# Recognition of a DUF4393 domain by a helical minibinder

The surface covered in this case is mostly helical and belongs to a DUF4393 domain-containing protein from Rhodocyclaceae. It combines a stretch rich in threonine and aliphatic side chains with a polar patch bearing both positive and negative charges. A 72-residue minibinder lies across it, making contact through two helices.

Target sequence: MTTPQDATALEKVAGSLTAQTIATTITALASGPLTAMLPILTNALASQRQKQRVEAYLLEVSHILESHEQTLRDLSDAQYKLINEAILASLQTTQAEKLALLRNAVCHSLNMSDVDPQEATLLSRIIRDISVEEAMFVVQNFSYDGVLIAEGPMGEKNVLPVPPKSRDALLVSGLLSLGVLTSGQPTIGQILRFSGIVGKLIVLLRGYDA

Starting binder: MSKWLRRLKNSYDTLEIRYDNTMAMIAELEESGSDSPEDQEALEFLKSLAAFSEKGLELLEEWIEKVEAEEA

Predicted complex (target, then binder):
Amino acid sequence: MTTPQDATALEKVAGSLTAQTIATTITALASGPLTAMLPILTNALASQRQKQRVEAYLLEVSHILESHEQTLRDLSDAQYKLINEAILASLQTTQAEKLALLRNAVCHSLNMSDVDPQEATLLSRIIRDISVEEAMFVVQNFSYDGVLIAEGPMGEKNVLPVPPKSRDALLVSGLLSLGVLTSGQPTIGQILRFSGIVGKLIVLLRGYDA
Amino acid sequence: MSKWLRRLKNSYDTLEIRYDNTMAMIAELEESGSDSPEDQEALEFLKSLAAFSEKGLELLEEWIEKVEAEEA
Repeated sequence: MTTPQDATALEKVAGSLTAQTIATTITALASGPLTAMLPILTNALASQRQKQRVEAYLLEVSHILESHEQTLRDLSDAQYKLINEAILASLQTTQAEKLALLRNAVCHSLNMSDVDPQEATLLSRIIRDISVEEAMFVVQNFSYDGVLIAEGPMGEKNVLPVPPKSRDALLVSGLLSLGVLTSGQPTIGQILRFSGIVGKLIVLLRGYDA
Repeated sequence: MSKWLRRLKNSYDTLEIRYDNTMAMIAELEESGSDSPEDQEALEFLKSLAAFSEKGLELLEEWIEKVEAEEA
């Protein structure tokens, strides 16, 4: 048993409990009742700035879900998981641009009936962990056949060269870690290919890219 | 039973467990007798979460009854 000073640890557990409770409740109560709960919810949040961003986000999500009530009733388990995980991820960020990506993911998940459970798990982890800059890189460059870490063009058609010490090289490394880019083999000079999941990832994230 | 009704009932069960855990944390913190600002902030937060959870359980119960009637 820890001392009273470990009430901060209880605060952290309660914060995680809050996020899970809110996400589960939002997904389950997508029609009108959610807006009645917003004043209670804002009292549970840790900071005034966080409260304002989360409240605005939840109003937008509530309006989206209310306008699609029948679709919500007929969601596959994979779509339900994507929506719930996107809402959970949004409750754990303060970055406005990340919140916009996650709102897009909620909206587009409603129409992605072709996502299976394994894809939903993978997409959920990607949207949770992807940075805004990584997401923008994918949206801007997914039409290339692949990405190559090189000082300049190496003669490959439709392959994006990324200099090894550039900021974009860091984004490529992050996308490789997320499974959005794949190497196939760990061979130096190997063209990195967009994973088969990238088409569905773009569908989730679009609308932020214009 | 529909997928939506199953999801509503699962959400109710999940929220009920979390409500009980929240109430247990409140009780533990009140029993400690601490007046520290950190513990008082934690207590205020937990009480707000309990109120949210209690209202959520109330609304889920109403919604479950509505959906059960629609599907009967």

All structures and binding effects described here are computed estimates and have yet to be confirmed by experiment. Each design is compared with the parent sequence, meaning the best one found up to that point.

## 1. R7M and E70K

Arg7, in the binder's first helix, hydrogen-bonds to the backbone of target Leu75 and Ser76, pairs with Asp77 and rests against Tyr80. Glu70, in the second helix, forms a salt bridge with target Arg73. Together, R7M and E70K are predicted to strongly disfavor binding.

The variant cannot be placed reliably on the target. Methionine lacks arginine's charge and hydrogen-bond donors, and lysine would bring a positive charge toward Arg73, so either change could be responsible.

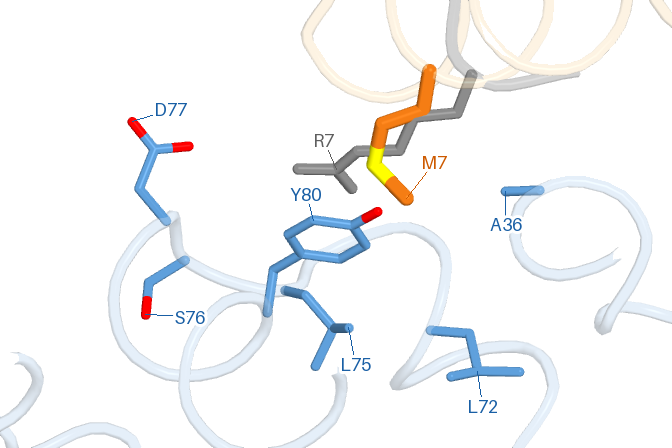
R7M near target Leu75, Ser76, Asp77 and Tyr80, with the old side chain in gray, the new one in orange and target residues in blue. Throughout, dashed lines are the polar contacts of just the one model drawn; the text counts only contacts that most of the models share.

## 2. L15K and F52K

Binder Leu15 contacts target Thr21, while Phe52, in the second helix, lies against Thr21, Ile22, Thr25, Met37, Ile40 and Leu41. Relative to the parent sequence, L15K with F52K makes the predicted interaction weaker.

No dependable binding geometry emerges. Both changes put a charge where a hydrophobic side chain meets uncharged surface, which probably costs hydration with no salt bridge in return.

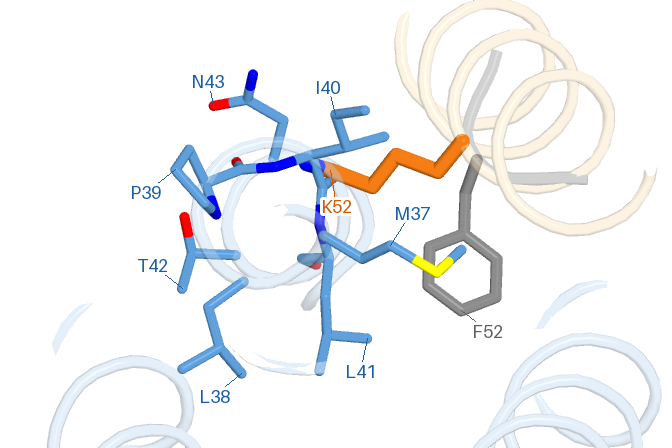
F52K near target Met37, Ile40 and Leu41, with the variant superimposed on the earlier design's pose.

## 3. L8Y

Leu8 of the binder's first helix sits against target Ala28. The computed outcome of L8Y is a loss of binding.

The arrangement of the complex becomes uncertain. A plausible explanation is that the helices approach closely over the small alanine, leaving too little room for a tyrosine ring.

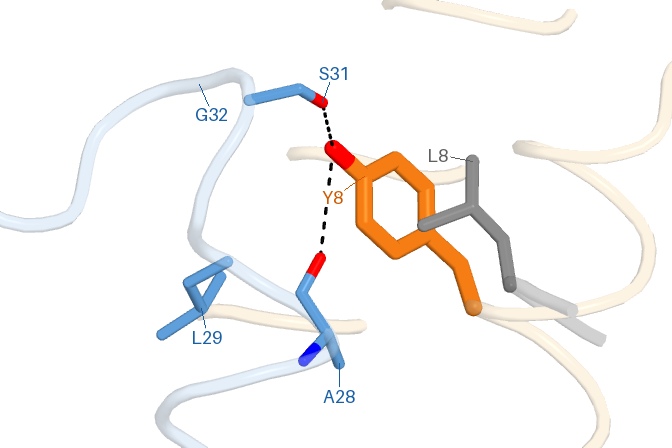
L8Y beside target Ala28, Leu29 and Ser31.

## 4. L15Q and E70K

This design alters the binder's Leu15, which touches target Thr21, and Glu70, the partner of target Arg73. L15Q and E70K jointly disfavor binding in the prediction.

Again the binder finds no well-defined position. Glutamine is a polar substitute for a nonpolar contact, and lysine reverses a complementary charge, but their separate costs are unknown.

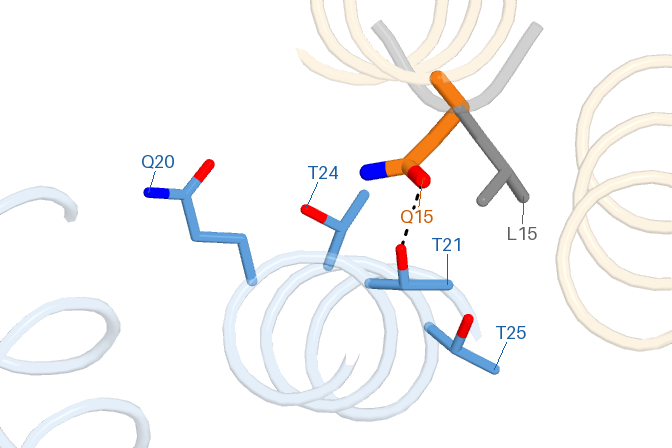
L15Q near target Gln20, Thr21, Thr24 and Thr25.

## 5. R18Q

Arg18, in the binder's first helix, lies along target Leu17 and Gln20 and hydrogen-bonds to the Gln20 backbone. Compared with the parent sequence, R18Q makes the modelled interaction much stronger.

Gln18 settles against target Thr18 and Thr21. Elsewhere, binder Thr14 gains contact with Thr21, and Phe45 with Leu10 and Val13. A shorter, neutral side chain seems to suit this uncharged surface and may let both helices seat better. R18Q is carried forward.

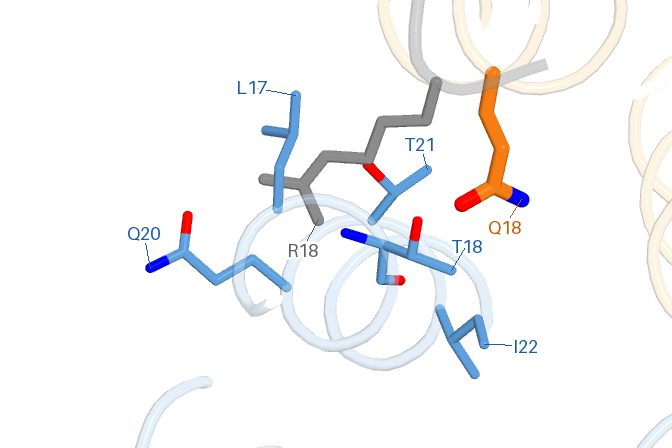
R18Q among target Leu17, Thr18, Gln20 and Thr21.

## 6. K55I

In the new parent sequence, Lys55 of the second helix touches target Met37. The expected outcome of K55I is no real change in binding.

Ile55 contacts target Ile40 instead, apparently trading one nonpolar contact for another of similar value. Lysine is retained.

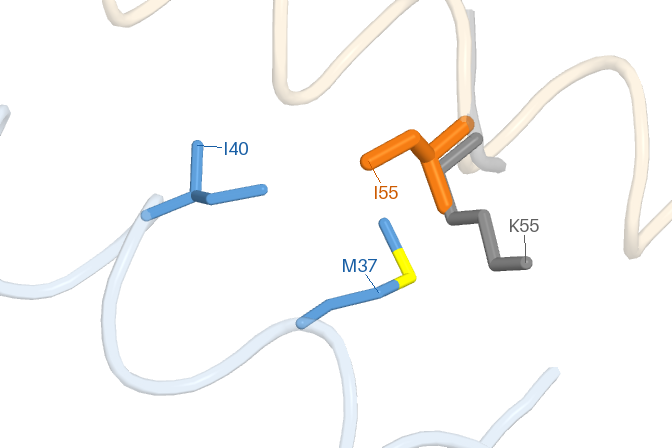
K55I beside target Met37 and Ile40.

## 7. W4K and K55M

Binder Trp4 is set among target Ala28, Leu72, Arg73 and Tyr80, and Lys55 meets Met37. The combination of W4K and K55M is predicted to disfavor binding.

Lys4 only grazes target Ser31, while Met55 reaches Ile40 and Leu41. The binder moves, gaining a hydrogen bond from its Ser11 to target Tyr80 but losing the recently acquired contacts of Thr14 and Phe45. Since position 55 tolerates isoleucine, loss of the broad indole ring is the likelier cause, though it is not tested alone.

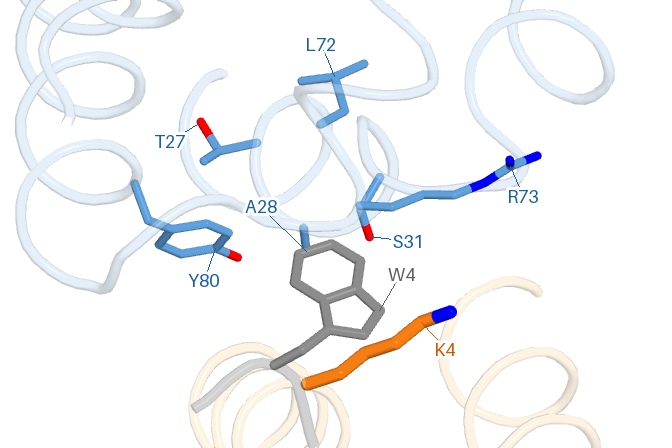
W4K near target Ala28, Ser31, Leu72, Arg73 and Tyr80.

## 8. E38F and L60A

In the binder's second helix, Glu38 has no persistent partner on the target, and Leu60 rests on target Leu29. Relative to the parent sequence, E38F with L60A weakens the computed interaction.

Phe38 picks up target Ala7, but Ala60 scarcely reaches Leu29, and binder Phe45 loses Leu10. The new peripheral contact may be too small to repay the lost hydrophobic packing.

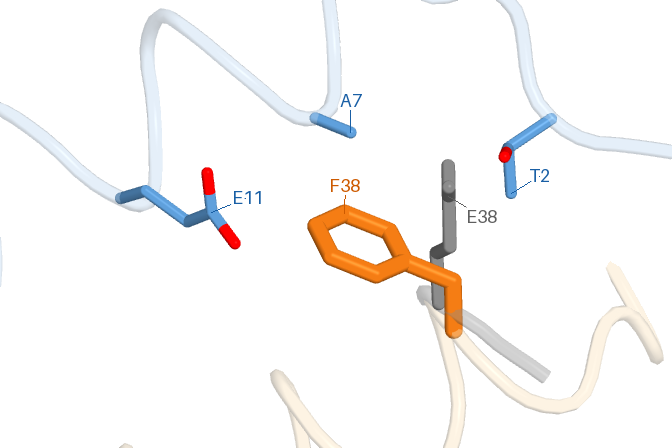
E38F near target Thr2, Ala7 and Glu11, with the old binder superimposed on the new pose.

## 9. L49N

Leu49, in the binder's second helix, contacts target Thr18 and Ile22. The predicted result of L49N is a loss of binding.

Asn49 merely brushes Ile22 and Ala44, and binder Phe45 again loses target Leu10. A polar amide is probably a poor replacement for leucine against this largely nonpolar surface.

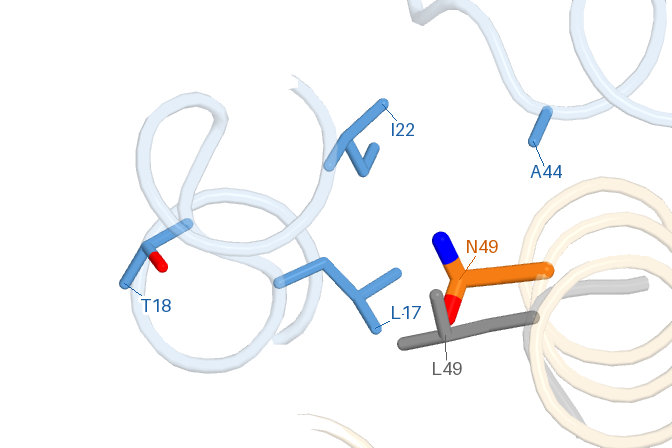
L49N among target Leu17, Thr18, Ile22 and Ala44.

## 10. F45I and W63E

Binder Phe45 covers target Leu10, Val13, Ala14 and Ala44, while Trp63, farther along the same helix, touches Ser31. Made together, F45I and W63E are predicted to favor binding.

Ile45 lies against target Ala9 and Leu10, and Glu63 forms a salt bridge with Arg73. Like charges also approach: Glu63 is near target Glu69, and binder Lys66 near Arg73. The salt bridge may outweigh these repulsions, or the smaller isoleucine may fit better. Both changes enter the parent sequence.

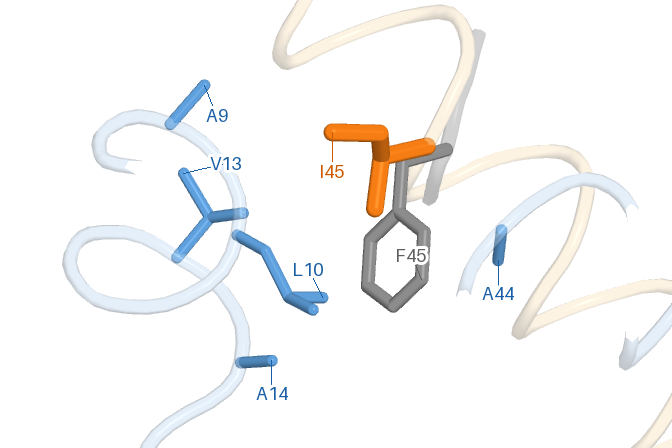
F45I near target Ala9, Leu10, Val13, Ala14 and Ala44.

## 11. Q18R and E63M

Binder Gln18 contacts target Thr18 and Thr21, and Glu63 pairs with Arg73 close to Glu69. Against the parent sequence, Q18R with E63M makes the modelled interaction weaker.

Arg18 hydrogen-bonds to Thr18 and still touches Thr21, while Met63 turns to target Leu29 and Pro33. These contacts evidently do not compensate. The result fits the earlier preference for glutamine, although the missing salt bridge may also contribute.

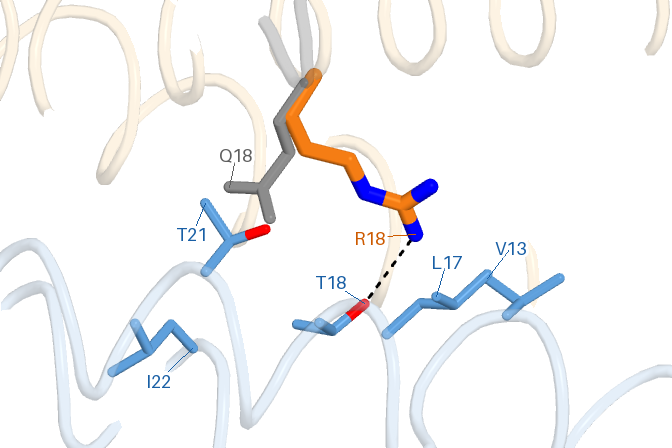
Q18R near target Leu17, Thr18 and Thr21.

## 12. Q18R and E63D

The same binder residues are changed: Gln18, beside target Thr18 and Thr21, and Glu63, paired with Arg73. The computed outcome of Q18R with E63D is a large loss of binding.

The binder is displaced. Arg18 returns to target Leu17 and Gln20, hydrogen-bonding to Gln20 and Thr24, while Asp63 makes only glancing contact with Leu29. Only position 63 distinguishes this design from the previous one. Aspartate may be too short to reach Arg73, and it lacks methionine's nonpolar alternative.

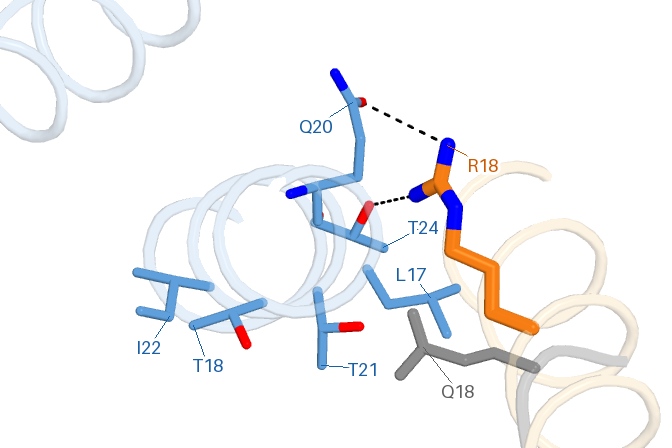
Q18R near target Leu17, Gln20, Thr21 and Thr24.

## 13. F52G

Binder Phe52 fills the space between target Ile22, Thr25, Met37 and Leu41. F52G is expected to disfavor binding.

Gly52 has only marginal contact with Met37, Ile40 and Leu41. The binder's Thr14 also loses target Thr21, and its Gln18 loses Thr18, despite a new salt bridge from Arg6 to target Asp77. Removing the ring probably leaves hydrophobic surface unfilled, and glycine may loosen the helix.

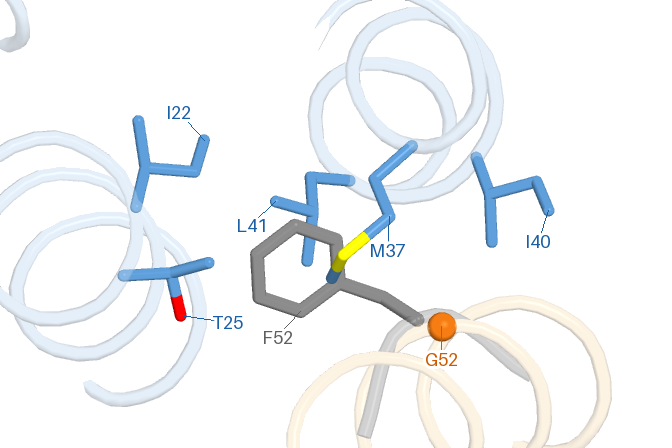
F52G among target Ile22, Thr25, Met37, Ile40 and Leu41.

## 14. M25W

Met25, in the binder's first helix, just reaches target Val13. Relative to the parent sequence, M25W makes the predicted interaction neither stronger nor weaker.

Trp25 only skims Lys12 and Val13. Binder Ser48 gains target Asn43, while Leu46 loses Val13. The position appears too peripheral for added bulk to matter, and methionine stays.

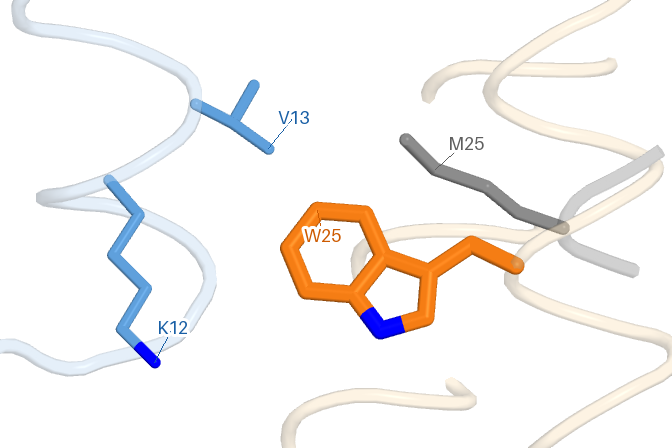
M25W beside target Lys12 and Val13.

## 15. L15P and F52L

Binder Leu15 rests against target Thr21, and Phe52 against Ile22, Thr25, Met37 and Leu41. The modelled outcome of L15P with F52L is a large loss of binding.

The binder changes position, with Pro15 hardly reaching Thr21 and Thr24, and Leu52 contacting just Ile40 and Leu41. Binder Thr14, Gln18 and Leu59 lose contacts as well. Proline cannot donate a backbone hydrogen bond and may distort the first helix, while leucine covers less surface than phenylalanine.

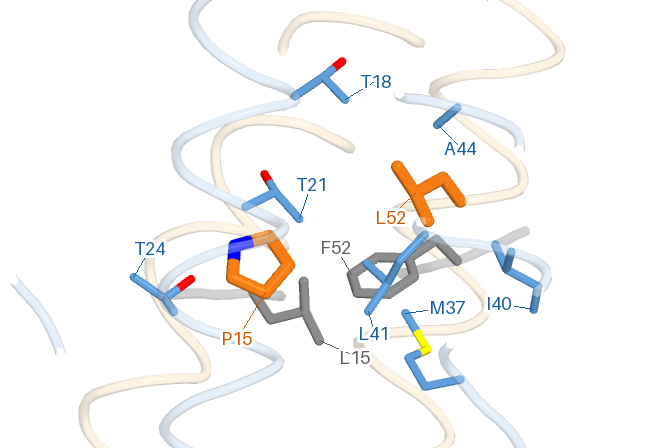
L15P and F52L near target Thr21, Thr24, Met37, Ile40 and Leu41.

## 16. S53M

Ser53, in the binder's second helix, makes no lasting contact with the target. S53M is predicted to favor binding.

Met53 only lightly touches target Thr18, which hardly explains the gain. Elsewhere, binder Lys3 adds a hydrogen bond to the backbone of target Asp74, Gln18 reaches Leu17, and Lys66 no longer crowds Arg73, although Leu49 loses Thr18. The benefit may be indirect, through helix stability or seating. S53M is carried forward.

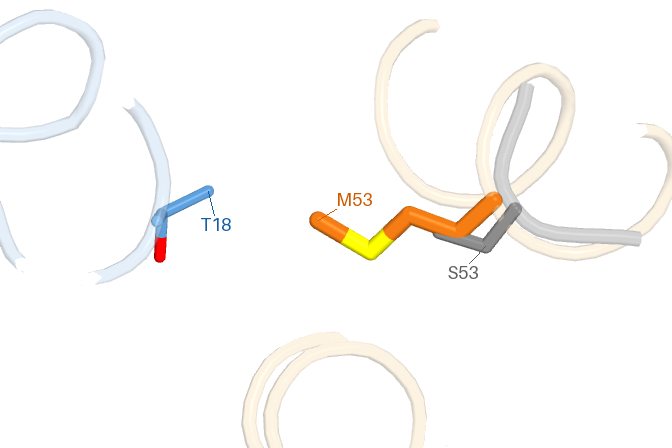
S53M beside target Thr18.

## 17. K3Y and I45M

Binder Lys3 hydrogen-bonds to the backbone of target Asp74 and Leu75, and Ile45 now contacts Val13. Compared with the parent sequence, K3Y with I45M makes the computed interaction much weaker.

Tyr3 finds no stable partner, whereas Met45 keeps the contact with Val13. Loss of lysine's hydrogen bonds is therefore the more likely cause, though the changes are not separated.

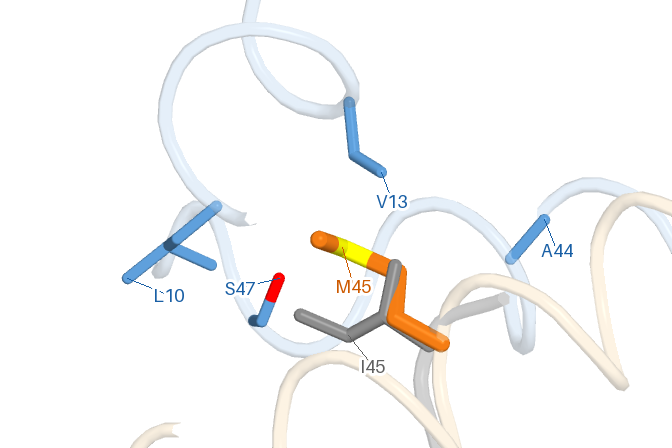
I45M near target Leu10, Val13, Ala44 and Ser47.

## What the target asks of a binder

The best design overall is design 16, which carries R18Q, F45I, S53M and W63E. It is predicted to bind much better than the starting binder, and its interface is modelled with confidence.

Final binder: MSKWLRRLKNSYDTLEIQYDNTMAMIAELEESGSDSPEDQEALEILKSLAAFMEKGLELLEEEIEKVEAEEA

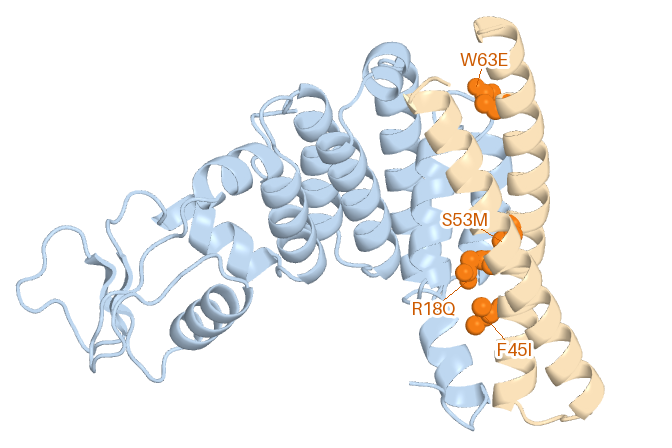
The final complex, with the target in pale blue, the binder in pale orange and side chains that differ from the start as orange spheres.

Over the target's nonpolar surface, the predictions favor well-fitted hydrophobic side chains: binder Phe52 among target Ile22, Thr25, Met37, Ile40 and Leu41, Leu8 against Ala28, and Leu49 near Ala44. Binder Trp4, Leu15, Ile45 and Leu60 extend this packing, although they are tested only in paired changes. The clearest predicted gain comes from neutral glutamine in place of arginine at binder position 18, facing target Thr18 and Thr21. Methionine at position 53 also helps, while positions 25 and 55 accept the substitutions tried without benefit.

At the polar patch, the favored designs offer complementary charges and hydrogen-bond donors, again on evidence from paired changes. Binder Lys3 and Arg7 engage the target backbone from Asp74 to Ser76, Arg7 pairs with Asp77, and Glu63 and Glu70 pair with target Arg73.

The predictions argue against tyrosine at binder position 8, asparagine at 49, glycine at 52 and aspartate at 63. Less directly, they discourage charged or polar replacements in the hydrophobic contacts, proline in the first helix, and removal of the charged side chains that meet the polar patch.